# Mutating a nanobody against an Actinomycetota response regulator

A helix-borne phenylalanine marks the binding site on this target, a response regulator from Actinomycetota. Around it lie aliphatic side chains, acidic residues, a pair of arginines and neighbouring loops.

Target sequence: MNVLVADDDEDIRFVVSALLSRRGWSVTTTTSGEETIATLREASFDVLVLDQNMPPGSGLEVADDLRGRGDQTPIVLFTGFSATLDRARTESAGVVVMEKTDVTSLADEVAALGGV

Starting nanobody sequence: EVQLQASGGGLVQAGGSLRLSCAASGRDAVTQNMAWFRQAPGKEREFVTAIKMYRGDTSYTDSVKGRFTISRDNAKNTVYLEMNSLKPEDTAVYYCATRLNLLGGLSPPPEDYDYWGQGTQVTVSS

This is the structural model for those sequences.
Amino acid sequence: MNVLVADDDEDIRFVVSALLSRRGWSVTTTTSGEETIATLREASFDVLVLDQNMPPGSGLEVADDLRGRGDQTPIVLFTGFSATLDRARTESAGVVVMEKTDVTSLADEVAALGGV
Amino acid sequence: EVQLQASGGGLVQAGGSLRLSCAASGRDAVTQNMAWFRQAPGKEREFVTAIKMYRGDTSYTDSVKGRFTISRDNAKNTVYLEMNSLKPEDTAVYYCATRLNLLGGLSPPPEDYDYWGQGTQVTVSS
Repeated sequence: MNVLVADDDEDIRFVVSALLSRRGWSVTTTTSGEETIATLREASFDVLVLDQNMPPGSGLEVADDLRGRGDQTPIVLFTGFSATLDRARTESAGVVVMEKTDVTSLADEVAALGGV
Repeated sequence: EVQLQASGGGLVQAGGSLRLSCAASGRDAVTQNMAWFRQAPGKEREFVTAIKMYRGDTSYTDSVKGRFTISRDNAKNTVYLEMNSLKPEDTAVYYCATRLNLLGGLSPPPEDYDYWGQGTQVTVSS
């Protein structure tokens, strides 16, 4: 399984990458919404794990770009502030929202979304 | 689920040294930071030191600064505590701990930690 992890925090990228790699998955990292959009135009992934606030750009902007192109790749929006997210917006983008305050279920959710 | 195994405690004379280790295991046993706490008989558990696993930033309580050194080995998911110039006041059960919340700093209170090792006894005789 190939997973993209997008987050502007080095420590979070490290921890999430290590967590997912222990499952034997290939992990690619990006640091911003713009970098992620550029990467997704050149490569495909089985699941995306996206931070919301990663300037320049955001996780939901990445999701909107994909969905606007007809790409239905599963997305986990991995955020520290889910309470501030517009629920209509996240539902229409087809993302699963998960909290950075509890990392224990992230790998299992990624596995479920990727069909493993 | 994260399991923590602390080891390396023992009996040592004042002025001596010990090296503790704490290994994290389990399928999802990767954490942003690891901490050491200690608890002397009849006292509350107190923060000793912590390290960020990626960048290696550290924090120490004042009473151990300059005597204790925390380090990590990311390949083994393990942290070490080098304890030098030990004093009788350092006598305690030493616990390693980690937390699930990725948003915190290095020295949150003990209730913010989600996984704890069983502890290892350090006894410093005069």

All structures and binding effects described here are computed predictions rather than measurements. Each candidate carries one new nanobody mutation and is compared with the current lead, initially the starting design. Numbering runs sequentially along each chain, without an antibody scheme.

## 1. L100K

Q: What does L100K do in the nanobody's CDR3?

A: It is predicted to stabilize the complex greatly and becomes the current lead. Leucine rests against target D102 and T104. Lysine keeps those contacts, adding a salt bridge to D102 and a backbone hydrogen bond to target V103. Its long stem and charged tip seem to suit this acidic spot, although nanobody K52 loses its salt bridge to target D11.

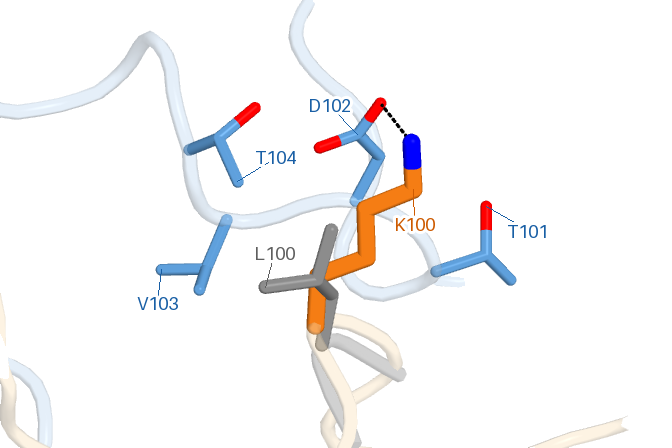
L100K beside target T101, D102, V103 and T104, with the old side chain gray, the new one orange and target residues blue. Dashes in these pictures mark polar contacts in a single prediction; the text counts only contacts that most of the models share.

## 2. K100Q

Q: How does K100Q, with a neutral amide at the same position, compare?

A: It scores below the current lead, so lysine stays. Glutamine keeps the backbone bond to target V103 and leans on that residue, but loses the D102 salt bridge and the packing against D102 and T104. Polarity alone appears insufficient.

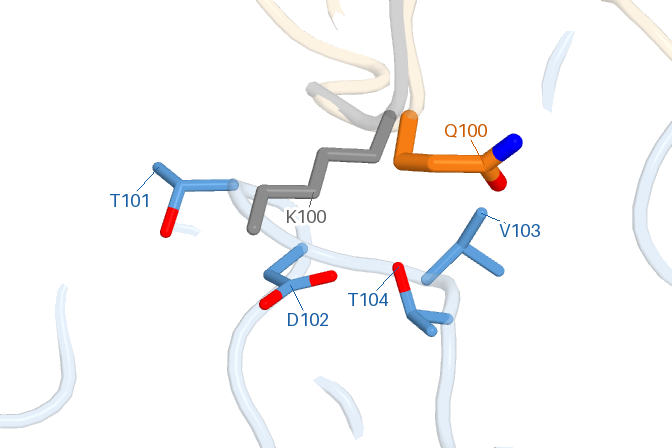
K100Q beside target T101, D102, V103 and T104.

## 3. T31F

Q: What happens when T31F places an aromatic ring in CDR1?

A: This candidate is expected to be a stronger binder and becomes the current lead. Threonine and phenylalanine both merely graze target V15, so local contacts do not explain the gain. Elsewhere, nanobody K52 regains its salt bridge to target D11, while framework residue N74 loses contact with target F14.

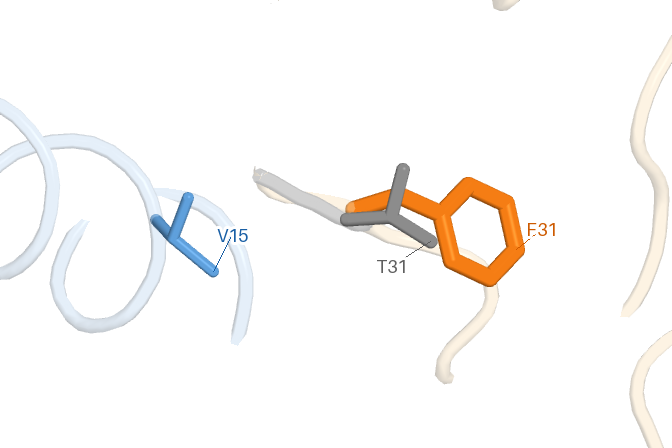
T31F near target V15.

## 4. M53K

Q: How does M53K, which adds a positive charge to CDR2, fare?

A: It is predicted to destabilize the complex and is dropped. Methionine only brushes target F14, and lysine finds no lasting partner on the target. Methionine may help support the loop, but the contacts leave the cause open.

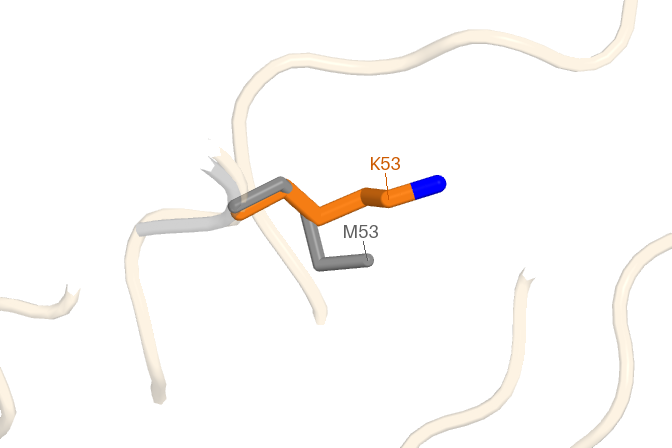
M53K, with no target residue close enough to draw.

## 5. Y54S

Q: What follows when Y54S trades a CDR2 ring for a small polar side chain?

A: The candidate scores about level with the current lead, and tyrosine stays. Tyrosine lies against target E10, D11 and F14, whereas serine touches F14 and forms a hydrogen bond with D11. The new bond may offset the lost packing.

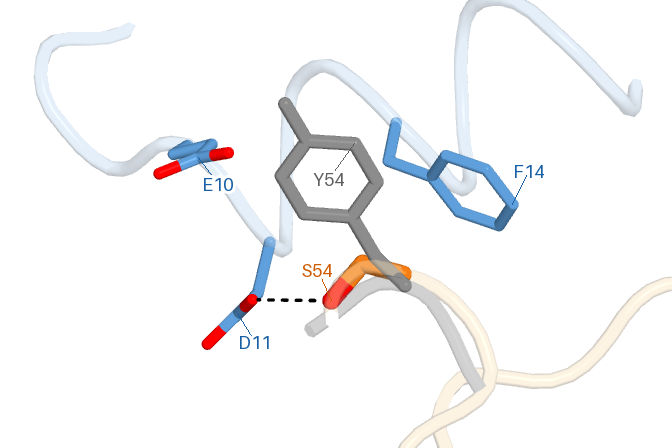
Y54S beside target E10, D11 and F14.

## 6. A29G

Q: What is the effect of removing a CDR1 methyl group through A29G?

A: A much weaker binder is expected, so alanine remains. Either residue hardly reaches target R22, yet the nanobody shifts. Its D28 replaces G26 in the backbone hydrogen bond to R22, its R27 leaves target R23, and its L102 and L103 gain contacts with target V15 and I12, respectively. Glycine's flexibility may unsettle the loop.

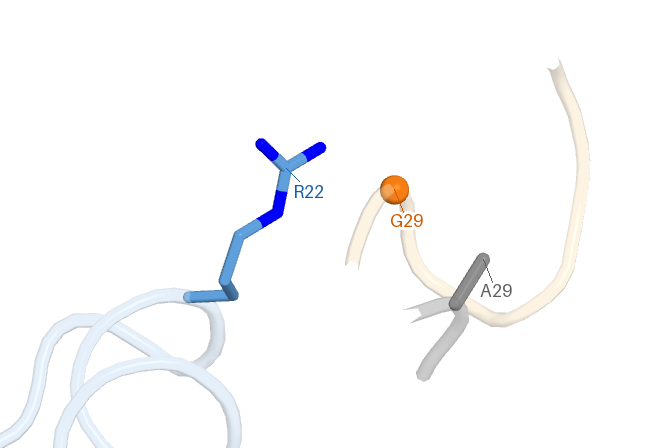
A29G near target R22.

## 7. R27Q

Q: What does R27Q, which removes a CDR1 charge, do?

A: Predicted stability is essentially unchanged, and the current lead keeps arginine. Glutamine preserves the backbone hydrogen bond to target R22 but gives up a salt bridge to target D108 and packing against target R23. It also removes a positive charge close to R23, which may compensate.

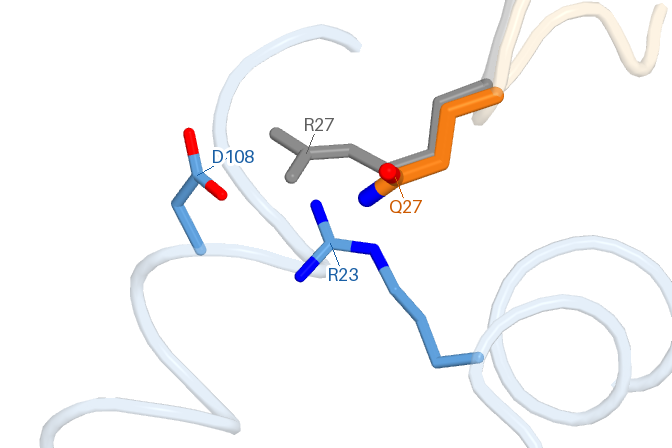
R27Q with target R23 and D108.

## 8. K100D

Q: How does the complex respond to the CDR3 charge reversal K100D?

A: The mutation is predicted to destabilize it and is not kept. Aspartate touches target D102 and V103, and both it and nanobody Y115 form hydrogen bonds to target T104. However, the salt bridge with D102 gives way to neighbouring negative charges, which probably outweighs those additions.

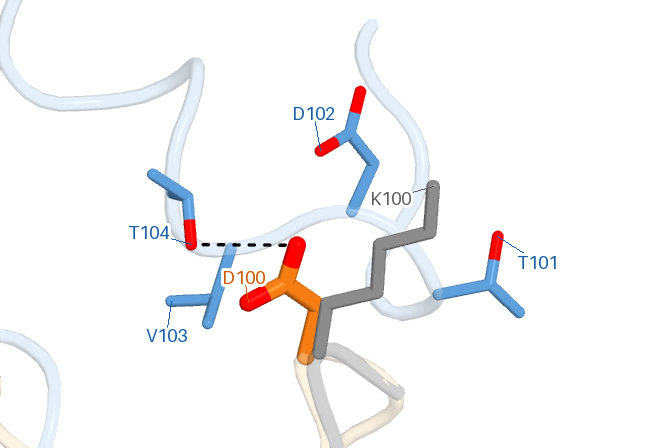
K100D beside target T101, D102, V103 and T104.

## 9. R27S

Q: What happens when R27S shortens this CDR1 side chain?

A: The candidate scores below the current lead and is set aside. Serine holds the backbone bond to target R22 but loses target R23 and D108, and nanobody K52 loses its bridge to target D11. Glutamine gives up the same local contacts without a penalty, so side-chain length may matter.

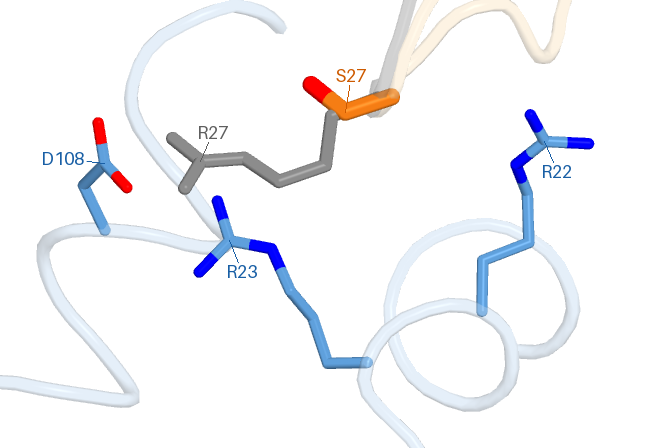
R27S with target R22, R23 and D108.

## 10. R27D

Q: How does an acid at that position, R27D, fare?

A: It is expected to make a weaker binder, so arginine stays. Aspartate might in principle pair with target R23, but it makes no persistent contact, losing even the backbone bond to target R22. Its short reach or repulsion from target D108 could be responsible.

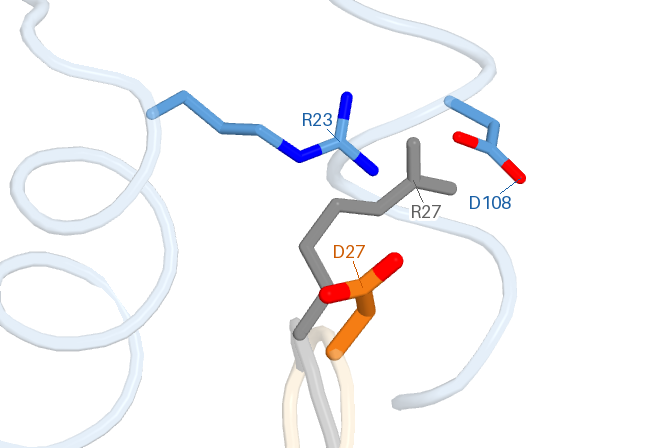
R27D with target R23 and D108.

## 11. K100Y

Q: What does an aromatic side chain do in CDR3, as in K100Y?

A: It is predicted to destabilize the complex and is discarded. Tyrosine retains only the packing against target T104, losing the salt bridge to target D102 and the backbone bond to V103. A ring seems a poor substitute for a flexible, charged chain here.

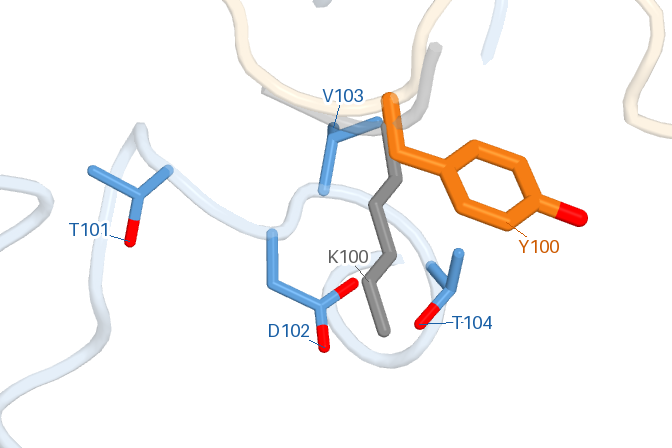
K100Y beside target T101, D102, V103 and T104.

## 12. K100L

Q: How does K100L, restoring the starting leucine, compare now that the nanobody carries F31?

A: It scores below the current lead, which keeps lysine. Leucine still touches target D102 and holds the backbone bond to target V103, while nanobody L102 gains contact with the target's own K100. The D102 salt bridge and target T104 contact disappear, suggesting that the backbone bond alone cannot account for lysine's advantage.

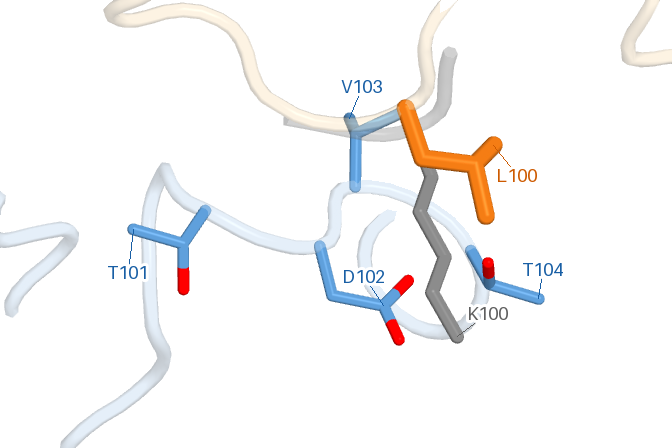
K100L beside target T101, D102, V103 and T104.

## 13. Q32N

Q: What follows when Q32N shortens a CDR1 amide by one carbon?

A: The mutation is predicted to stabilize the complex, and this candidate becomes the current lead. Glutamine touches target D11 and V15, while asparagine touches only V15. Nanobody N74 regains target F14, and nanobody L102 now reaches V15. The shorter side chain may let its neighbours settle against the helix.

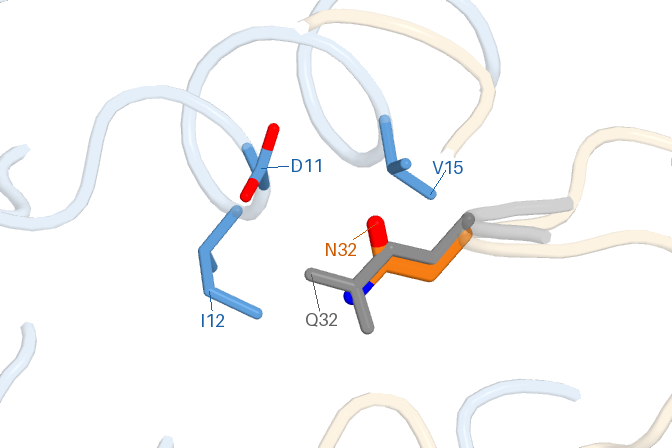
Q32N beside target D11, I12 and V15.

## 14. R27L

Q: What is the effect of R27L, a hydrophobic substitution in CDR1?

A: It scores far below the current lead and is dropped. In that lead, arginine bonds through its backbone to target R22 and rests against R23, whereas leucine only skims R22. The nanobody shifts, its G26 loses R22, and its D28 loses both target L19 and the salt bridge to R23. New contacts from nanobody D28, N32 and Y54 to target R22, D11 and V15, respectively, apparently cannot compensate.

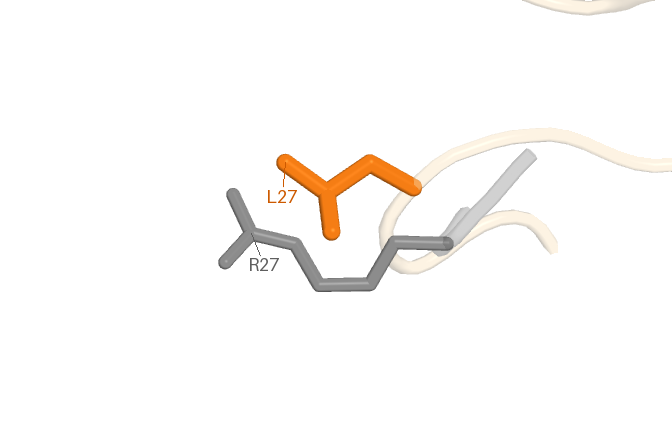
R27L, with the old binder laid onto the new pose and no target residue close enough to draw.

## 15. K100L

Q: What does K100L do with both F31 and N32 in the nanobody?

A: This candidate is expected to be a much weaker binder, so lysine remains. Leucine still sits against target D102 and T104, but lacks both the salt bridge and the backbone bond to target V103. Losing the two together may explain the larger penalty than in candidate 12.

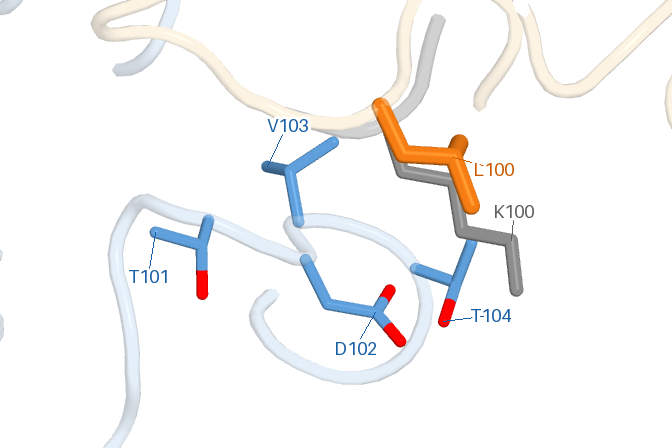
K100L beside target T101, D102, V103 and T104.

## 16. R27Y

Q: How does R27Y, which brings a tyrosine ring into CDR1, fare?

A: It is predicted to destabilize the complex greatly and is not kept. Tyrosine loses arginine's contacts with target R22 and R23, and the nanobody repositions. As with leucine, its G26 loses R22, and its D28 loses target L19 and R23. Nanobody A29, N32 and Y54 gain contacts with target R22, D11 and V15, respectively, but the original CDR1 arrangement seems to matter more.

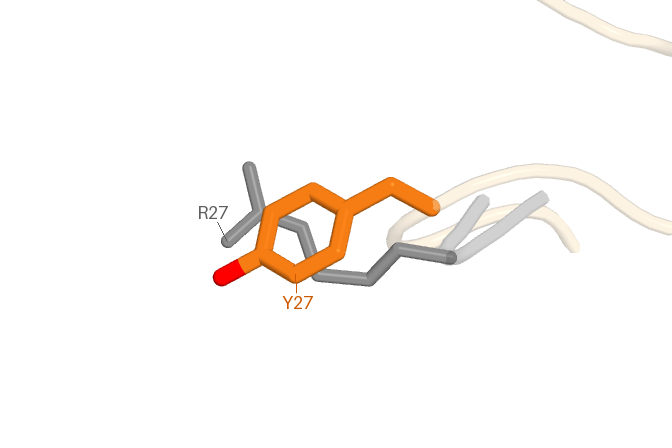
R27Y, with the old binder laid onto the new pose and no target residue close enough to draw.

## 17. F31L

Q: What happens when F31L swaps a CDR1 ring for a branched chain?

A: The candidate scores below the current lead, so phenylalanine stays. The ring only grazes target V15, and leucine lightly brushes target F14 and V15. These faint contacts do not explain the difference.

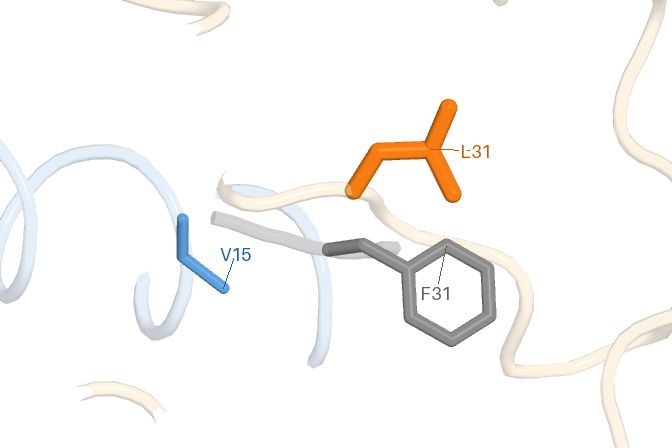
F31L near target V15.

## 18. L103F

Q: What does L103F, which enlarges a hydrophobic CDR3 residue, do?

A: A much weaker binder is expected, and leucine is retained. Leucine rests on target K100. Phenylalanine also reaches target G80 and T101, and nanobody Y115 gains contact with target T104. The added contacts do not explain the loss, though the rigid ring may fit awkwardly between the target's loops.

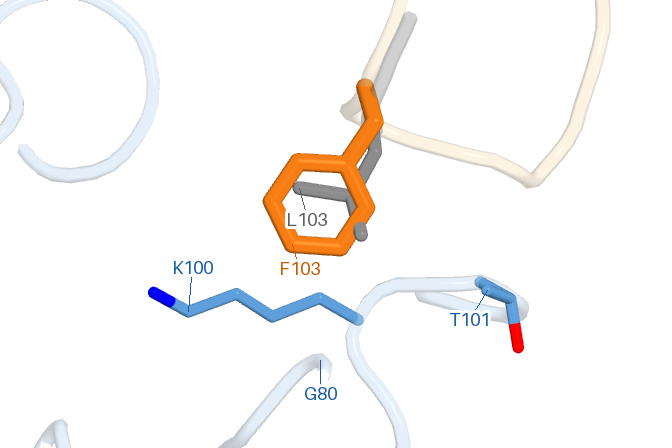
L103F beside target G80, K100 and T101.

## The resulting design

The best design overall carries L100K, T31F and Q32N. It scores far above the starting nanobody, and its interface is predicted with confidence.

Final sequence: EVQLQASGGGLVQAGGSLRLSCAASGRDAVFNNMAWFRQAPGKEREFVTAIKMYRGDTSYTDSVKGRFTISRDNAKNTVYLEMNSLKPEDTAVYYCATRKNLLGGLSPPPEDYDYWGQGTQVTVSS

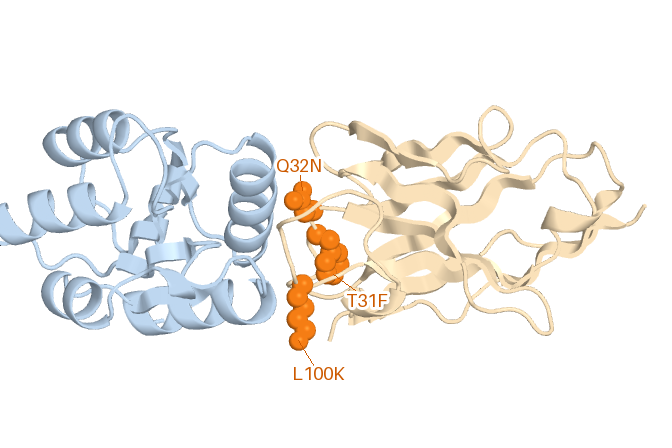
The whole final complex, with the target pale blue, the nanobody pale orange and the side chains changed by L100K, T31F and Q32N as orange spheres.

## What this target wants from a binder

The predictions favor lysine at nanobody position 100, where it pairs with target D102; leucine, glutamine, aspartate and tyrosine all score below it. Alongside, nanobody N101 and L102 bond to the backbone of target T101 and K100, and L102 nestles against hydrophobic target I12, V15, F78 and V103. At nanobody position 103, leucine is favored over phenylalanine.

In CDR1, the G26 and R27 backbones hold target R22, D28 pairs with target R23, and V30 covers target V15, A18 and L19. The predictions favor a long polar side chain at 27, alanine at 29, phenylalanine at 31 and asparagine at 32. In CDR2, R55 pairs with target D9 and D11, while position 54 accepts tyrosine or serine against target F14.

The predictions argue against removing the nanobody's positive charge at 100, placing short or hydrophobic residues at 27, or introducing glycine at 29, lysine at 53 or phenylalanine at 103.